The target is an alcohol dehydrogenase-like C-terminal domain-containing protein from Magnoliopsida, and the sequence shown may be only one of its domains.

Target: MQAISRSLATGRQNPCIHNAIRCSSASAASDLRKKVESILDTLSLKPGGILVQNDGDSDIGKLIIELAKERKYQTLSIVADKPECPEIIEELKALGADIVVPESYTKTWYMKRLVRELSPPAGLNLREDSQATAVARAVANSGVFLTFGKKLPKYVDYGGAVRKPVEWTAFLKHKNLKVHTI

Starting binder, and the first baseline: MREFLRRTKREIRTRRLSRAELRAFLLRVVDQHNALFKEALALGLSPEAGEDFYGDEDDDFFDEFQ

The two are predicted to dock like this:
Amino acid sequence: MQAISRSLATGRQNPCIHNAIRCSSASAASDLRKKVESILDTLSLKPGGILVQNDGDSDIGKLIIELAKERKYQTLSIVADKPECPEIIEELKALGADIVVPESYTKTWYMKRLVRELSPPAGLNLREDSQATAVARAVANSGVFLTFGKKLPKYVDYGGAVRKPVEWTAFLKHKNLKVHTI
Amino acid sequence: MREFLRRTKREIRTRRLSRAELRAFLLRVVDQHNALFKEALALGLSPEAGEDFYGDEDDDFFDEFQ
């Protein structure tokens, strides 16, 4: 058992590495907060506006929940299917999340009807897989679709469902989404 | 979870609801699904009801790009 209990992660705490050109942990966290604040300022949602996001239980997702609450936005957060989902959902609601759903729920008829009724004006995407598809589908037509970091792949991901290929550019154009890479 | 979702879908289809009533009802469905999610996983059941929504009302759109 010893080979797994002491992984090579300990070697990554080498002191010589921490003083290289990489940012400090505190500086990186401040930069991320400023970036998220800038994104939310740019969106300028009306109070009560709904921001859809994926990776809701990530550090970025939790920060978005907290900062959106300060601005009186509502949030719809997608989290991965995990046995811990009930506890994760409670934790996010304590941070100020409004609606939290596991990814599997986003594939149901009820989710489709819910987002139609809510008409979210904006979505923030941190993924390239079917969770990106879920955010883009949830955003109201002519809304804003923000994709964080990587560019979207060429083709829409349906989470293993067999569909004829649809290009992301065509899907986004069909919904007239305003796309920004951040 | 699957029986709950099927029963709820039938209720929506047989009742006329105002837009506000429909929204409130759909939010209650989220809460019920989330409350039942842990039990479904503990029993080894799929948390999803098995239908793939990506093919329903968007089929016309995706067929256009076929």

Every structure and every effect described here was computed, not measured: each effect rests on how a structure prediction model scored the interface.

Step 1 combined three swaps: L to M at position 5, E to W at position 51 and F to W at position 53. L5, in the binder's first helix, lay against the target's Y110 and bonded to it through its own backbone. In the loop before the last helix, E51 grazed target K107 and F53 sat on target K107 and T108. In silico, the trio should not alter affinity for the target, so the baseline stayed. M5 kept both of L5's contacts, W51 touched nothing steadily, and W53 kept only T108. One greasy side chain had replaced another at position 5, and one aromatic another at 53, which may be why little changed.

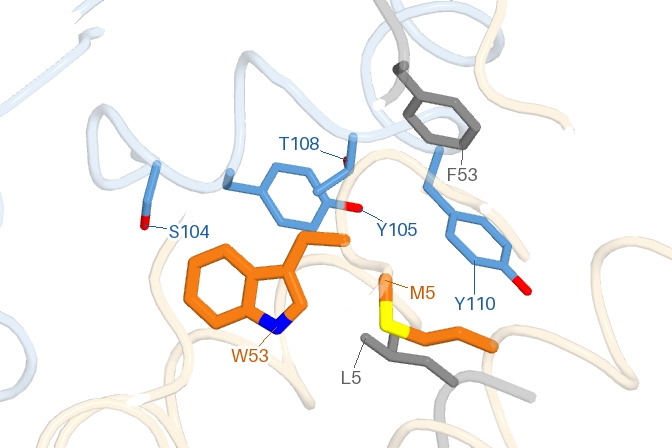
L5M and F53W beside target S104, Y105, T108 and Y110, with old side chains in gray, new ones in orange and target residues in blue. Throughout, dashed lines are the polar contacts of just the one model drawn; the discussion ignores those that don't recur across predictions.

Step 2 took K to A at position 38, D to L at position 52 and E to D at position 57. K38, in the third helix, rested on target P86. In the loop, D52 formed a salt bridge with target R163, while E57 made slight contact with target K112. Logged as a set, these swaps left predicted affinity for the target maintained, and the baseline stood. A38 still reached P86, L52 only brushed T108, and D57 met W109 and K112. The salt bridge at 52 was gone, but binder D60 formed a new one with target K112, which may have balanced the loss.

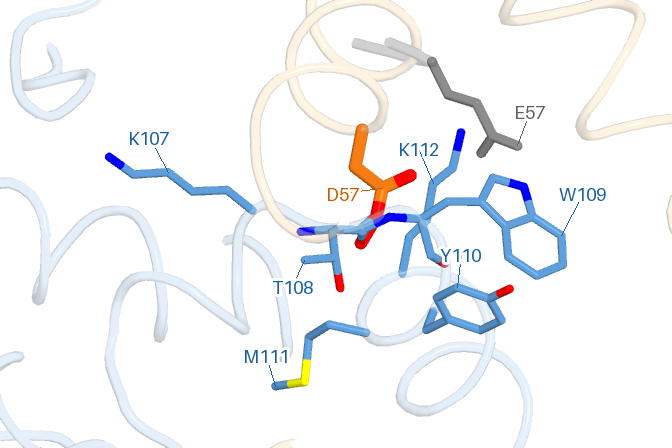
E57D in the binder loop, near target residues K107 to K112.

Step 3 made four swaps: T to I at position 8, R to E at position 13, L to I at position 22 and L to V at position 26. T8 and R13 are in the first helix, where T8 sat on target Y110 and R13 lightly met W109. In the second helix, L22 lay against target E117, and L26 against R113 and L114. Against the target, this set made for a much worse binder, by prediction, and was dropped. The model found no placement it trusted, so there were no new contacts to read. Valine is smaller than leucine and may have filled the space by L114 less well, but the four swaps cannot be separated.

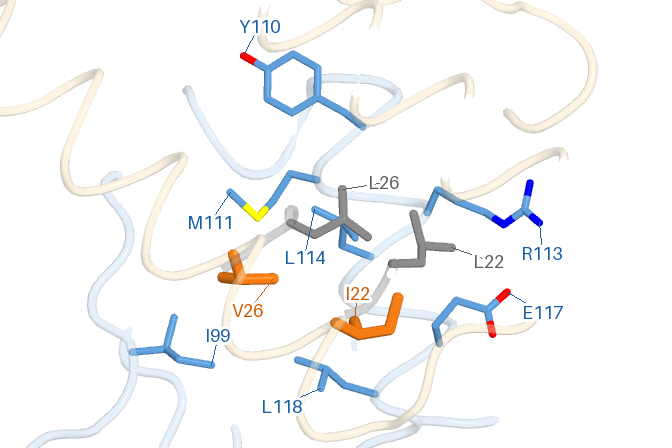
L22I and L26V in the second helix, near target I99, R113, L114 and E117.

Step 4 changed two residues of the last helix, F to W at position 61 and F to W at position 65. F61 nestled among target V166, F171 and H174, and F65 lay on A170. The flag on predicted affinity read flat, and the baseline was kept. Yet W61 held no steady contact and W65 only skimmed R113. The contacts alone do not explain why so much could be lost at so little predicted cost.

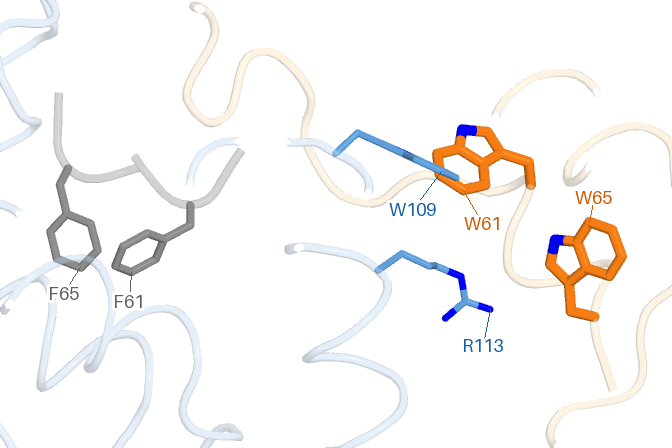
F61W and F65W in the last helix, with target W109 and R113.

Step 5 brought Q to Y at position 32, H to F at position 33 and G to D at position 55. In the second helix, Q32 touched nothing steadily, while H33 sat on target P102 and Y105. G55, in the loop, was also without contact. In silico, the trio should raise affinity for the target, and it became the new baseline. F33 kept both of H33's partners, D55 lightly met W109, and Y32 stayed free. Elsewhere, binder E48 gained a salt bridge with target K107. Phenylalanine is more hydrophobic than histidine, which may suit the proline and tyrosine there, though the gain belongs to the group.

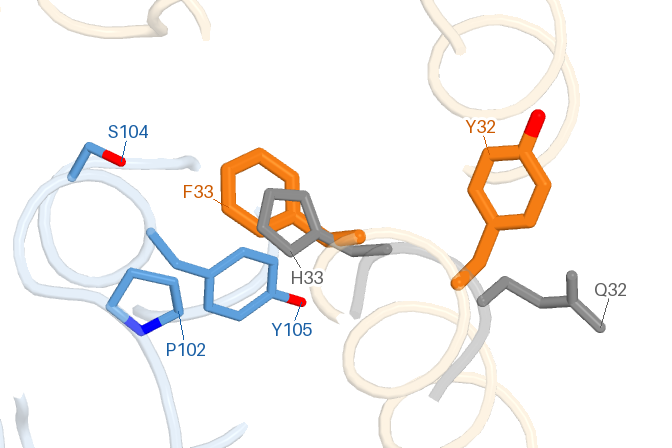
Q32Y and H33F in the second helix, near target P102, S104 and Y105.

Step 6 put K for L at position 5, N for K at position 9, L for Y at position 54 and P for D at position 58. L5 still held target Y110 by side chain and backbone. K9, also in the first helix, lay across W109 and Y110. In the loop, Y54 sat on K107 and D58 grazed K112. Logged together, the four worsened predicted affinity for the target, and the baseline was unchanged. K5, N9 and P58 had no steady contact, though L54 kept K107. Asparagine is shorter than lysine and uncharged, so it probably offered less to the two aromatics, but the loss cannot be pinned on any one swap.

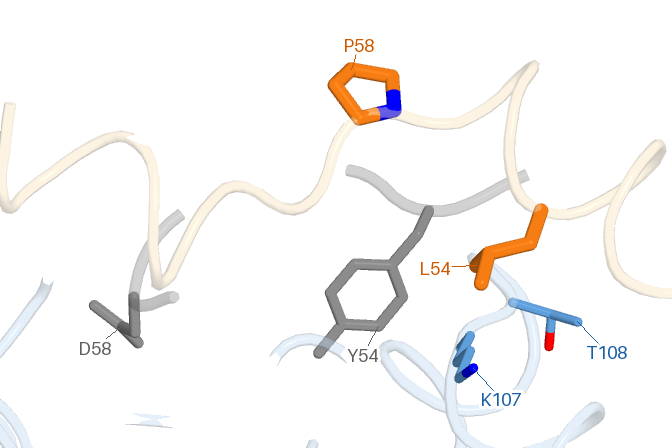
Y54L and D58P in the binder loop, with target K107 and T108.

Step 7 paired K to R at position 9 with G to M at position 44. K9 was the residue lying on target W109 and Y110; G44, in the third helix, had no steady contact. Against the target, the pair made for a better binder, again by prediction, and became the baseline. R9 kept W109 but let go of Y110, while M44 reached S104. Glycine has no side chain to offer, so the methionine may have added useful surface, although the two swaps were never tested apart.

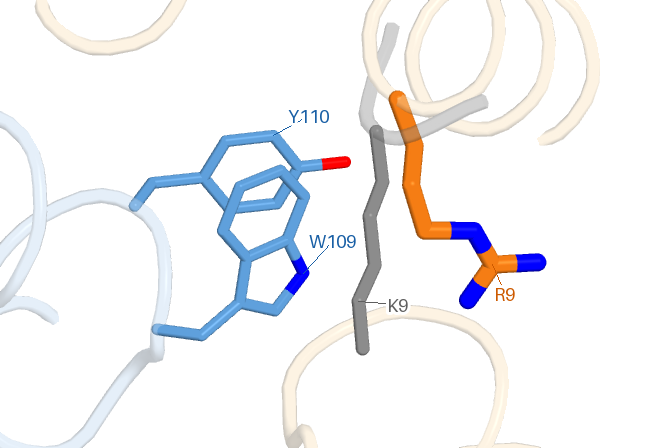
K9R in the first helix, beside target W109 and Y110.

Step 8 joined L to R at position 27, F to H at position 33, M to K at position 44 and E to F at position 64. L27, in the second helix, was tucked against target I99 and L114. F33 covered P102 and Y105, M44 met S104, and E64, in the last helix, bonded to H174 through its backbone. The predicted affinity flag pointed sharply down, and the baseline held. R27 kept I99 and gained a hydrogen bond to target Q74 but lost L114. H33 kept its partners, K44 lost S104, and F64 lay on H174. A charge beside I99 and L114 was probably unfavorable, though three other swaps came with it.

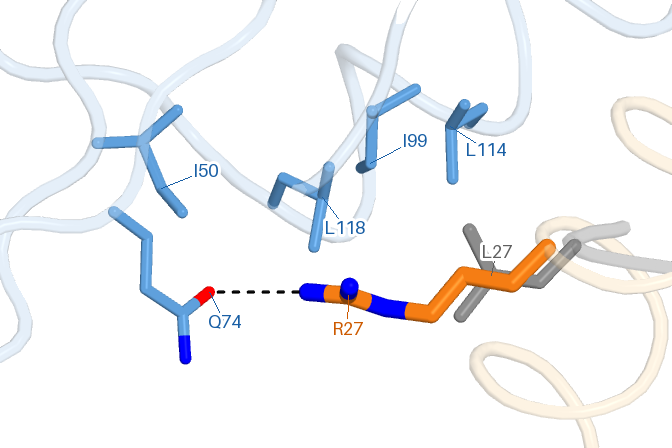
L27R in the second helix, with target I50, Q74, I99, L114 and L118.

Step 9 set E for L at position 27, L for F at position 33, L for D at position 63 and I for E at position 64. The old L27, F33 and E64 had the target contacts just described; D63, in the last helix, had none. In silico, the set should greatly lower affinity for the target, so it was not carried forward. No trustworthy pose came out, and the new contacts are unknown. Glutamate, like arginine, would bring charge to a greasy site at 27, which is a likely but unisolated part of the trouble.

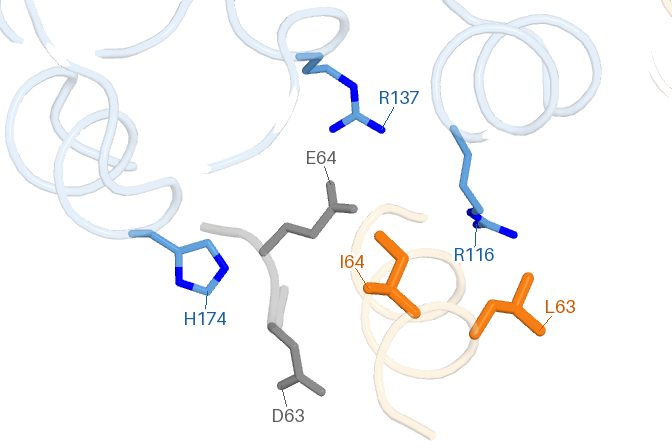
D63L and E64I in the last helix, near target R116, R137 and H174.

Step 10 combined F to Q at position 37, Y to F at position 54 and E to F at position 64. F37, in the third helix, was surrounded by target D81, C85, P86 and P102. Y54 lay on K107 and T108, and E64 held H174 by its backbone. Logged as a trio, these swaps greatly worsened predicted affinity for the target, and the baseline remained. Q37 kept only P86, F54 kept K107, and F64 sat on H174. Polar glutamine lacks the broad aromatic surface of phenylalanine, a plausible reason for the loss at 37.

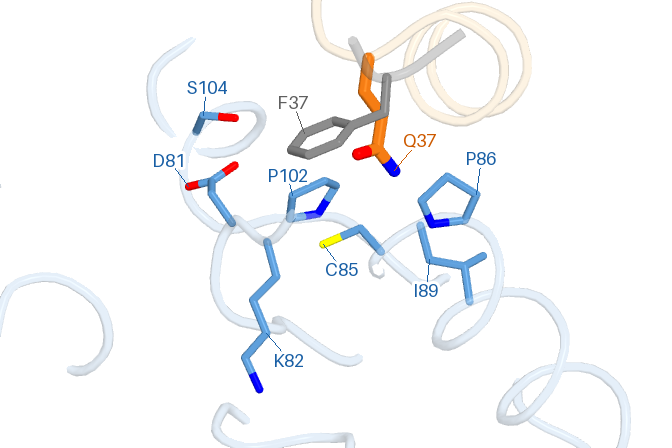
F37Q in the third helix, near target D81, K82, C85, P86 and P102.

Step 11 kept F37 and made L to R at position 27, Y to F at position 54 and E to F at position 64. The old residues touched I99 and L114, K107 and T108, and H174, respectively. Against the target, this trio made for a worse binder in the model's view, and the baseline stayed put. R27 held I99 but not L114. F54 kept both of its partners, and F64 lay on H174. The lost leucine contact again suggests that a charge fits poorly at 27.

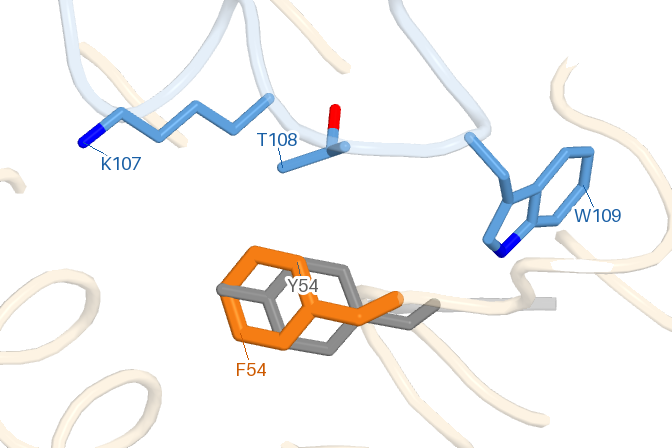
Y54F in the binder loop, with target K107, T108 and W109.

Step 12 used the same swaps at 54 and 64, left L27 alone, and added L to F at position 5 and T to S at position 8. L5 held target Y110 by side chain and backbone, while T8 by now had no steady contact. The flag on predicted affinity went up, and this design became the baseline. F5 kept both links to Y110, S8 brushed the same tyrosine, F54 kept K107 and T108, and F64 lay on H174. The larger, aromatic F5 may suit Y110 better, but the credit is shared among four swaps.

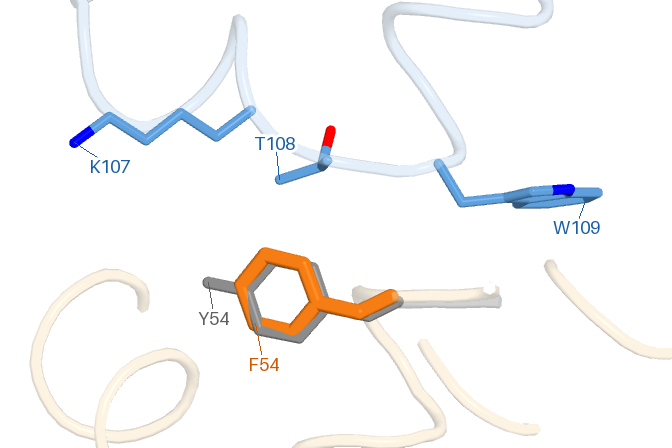
Y54F in the binder loop, shown with target K107, T108 and W109.

Step 13 paired L to R at position 27 with F to Q at position 37. L27 still sat on target I99 and L114, and F37 now touched D81, K82, C85, P86 and P102. In silico, the pair should sharply lower affinity for the target, and the baseline was retained. The model gave no reliable pose. Both swaps put polar groups where hydrophobic ones had been, which probably weakened the contact.

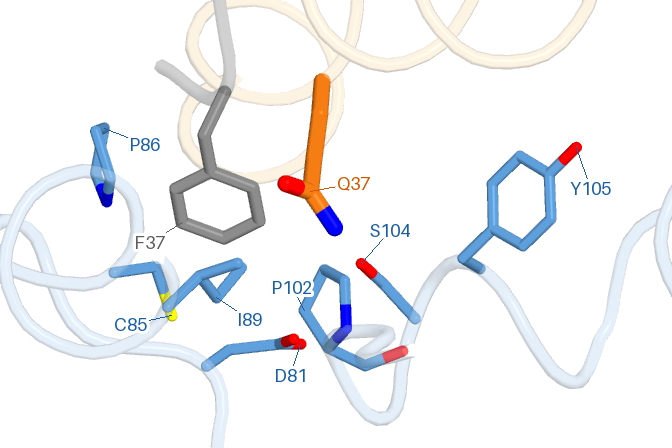
F37Q in the third helix, near target D81, C85, P86, P102 and Y105.

Step 14 made N to S at position 34, F to V at position 37, L to I at position 41 and D to E at position 58. N34, in the second helix, lay on target I89, and its side chain bonded to the backbone of V100. F37 had its five partners, and L41, a turn further along the same helix, skimmed S104. D58 bonded to W109 and, through its backbone, to K112. Logged together, the four left predicted affinity for the target much worse, so the baseline stood. Again there was no dependable pose. Valine is hydrophobic but much smaller than phenylalanine, so lost bulk at 37 may have contributed.

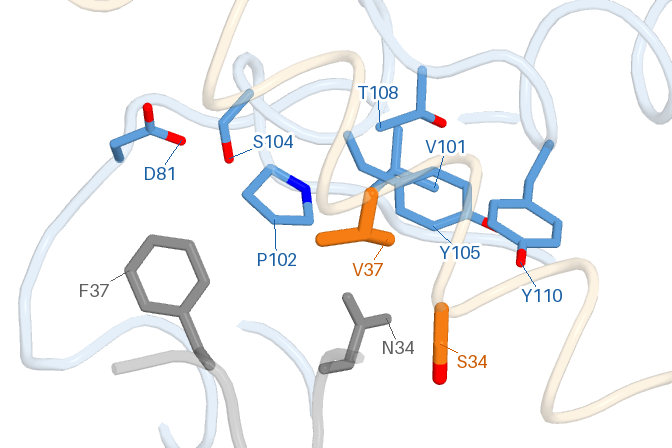
N34S and F37V, near target D81, V101, P102 and Y105.

Step 15 took R to Q at position 9, L to F at position 22, M to I at position 44 and F to P at position 64. R9 lay on target W109 and Y110, L22 on E117, M44 on S104 and T108, and F64 on H174. Against the target, the set made for a far worse binder, as predicted, and went no further. Q9 only grazed its two aromatics, F22 moved to R113, I44 kept T108 alone, and P64 touched nothing steadily. Glutamine lacks arginine's charge and length, which may explain the weaker hold at 9.

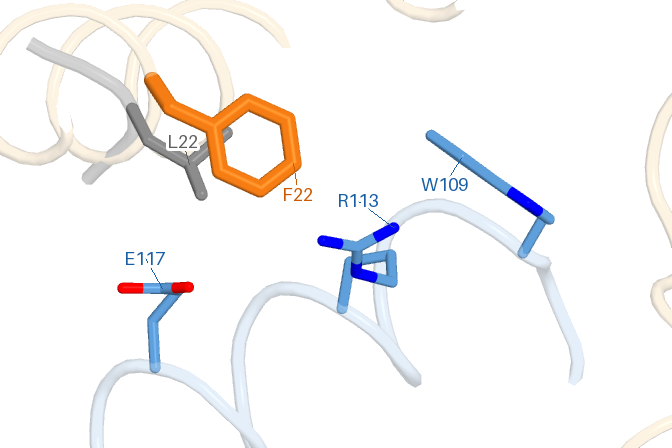
L22F in the second helix, near target W109, R113 and E117.

Step 16 combined F to Q at position 37, E to I at position 51 and E to D at position 57. F37 kept its five target partners, while E51 and E57, both in the loop, had no steady contact. The predicted affinity flag was steeply down, and the baseline was kept. Q37 held only C85; I51 and D57 touched nothing. Since the loop residues had no contacts to lose, the missing aromatic bulk at 37 is the likelier cause.

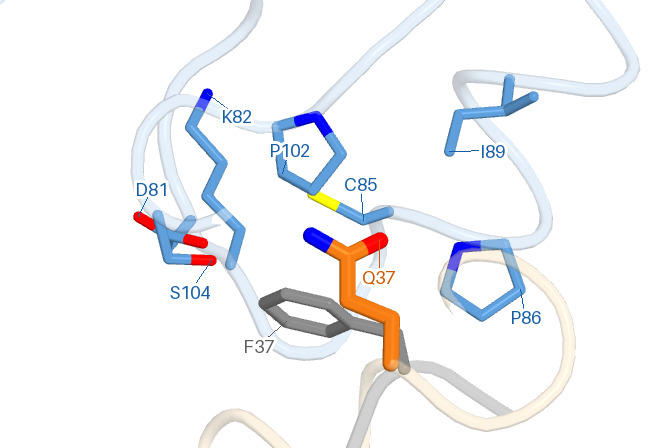
F37Q in the third helix, with target D81, K82, C85, P86 and P102.

Step 17 paired V to T at position 29 with F to M at position 53. V29, in the second helix, lay on target Y105 and Y110. F53 sat on T108 and Y110, and its backbone bonded to the backbone of W109. In silico, the pair should lower affinity for the target by a wide margin, so the baseline did not move. T29 gained a hydrogen bond to Y105 and kept Y110; M53 kept T108 and the backbone bond but lost Y110. Methionine has no aromatic ring to set against that tyrosine, a possible reason, though T29 may have mattered too.

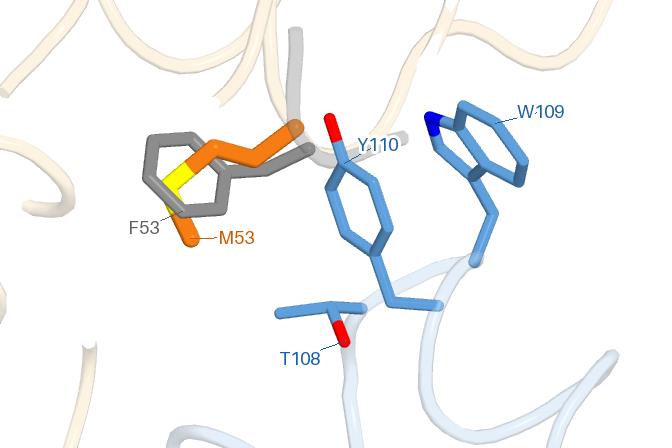
F53M in the binder loop, beside target T108, W109 and Y110.

Step 18 made R to K at position 9, T to R at position 14, A to E at position 35 and Q to R at position 66. R9 lay on target W109 and Y110, T14 touched nothing, A35 grazed P86, and Q66, at the chain's end, grazed K164. Logged as a group, they left predicted affinity for the target maintained, and the baseline stayed. K9 kept both aromatics, R14 stayed free, E35 still grazed P86, and R66 came near the like-charged R163. Position 9 kept its positive charge, which may be why its contacts survived.

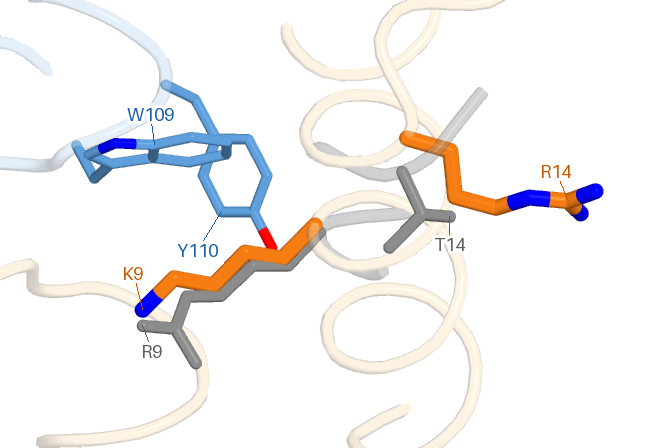
R9K and T14R in the first helix, with target W109 and Y110.

The best design overall was the one from step 12, predicted to bind far better than the starting binder: MREFFRRSRREIRTRRLSRAELRAFLLRVVDYFNALFKEALALMLSPEAGEDFFDDEDDDFFDFFQ

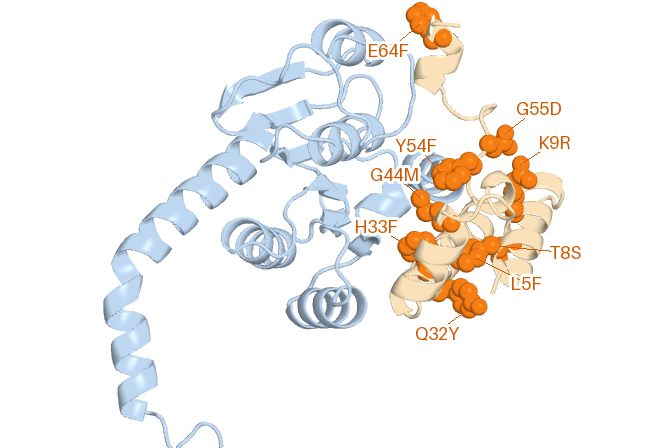
The whole final complex, with the target in pale blue, the binder in pale orange and the side chains that differ from the start as orange spheres.

What the predictions favor for this target is a binder that keeps large hydrophobic side chains in the middle of the interface. Position 37 gave the clearest lesson: it wants phenylalanine against D81, K82, C85, P86 and P102, and every set with glutamine or valine there fell far behind. Position 27 wants leucine against I99 and L114; every set that placed a charge there lost ground. At 33, phenylalanine arrived with a gain, while histidine and leucine later appeared only in losing groups, so the preference is likely but not isolated.

Around W109 and Y110, the predictions favor a long, positively charged residue at 9, either lysine or arginine, and a hydrophobic one at 5. Asparagine or glutamine at 9, and lysine at 5, came only with losses. An aromatic looks safest at 53, and tyrosine or phenylalanine at 54. N34 and D58, which hydrogen bond to the target, are best left alone, since they changed only in losing sets. Phenylalanine at 64 was compatible with the best design, but its own share is unknown. The things to avoid are charge at 27, lost aromatic bulk at 37, and reading any grouped result as proof about a single swap.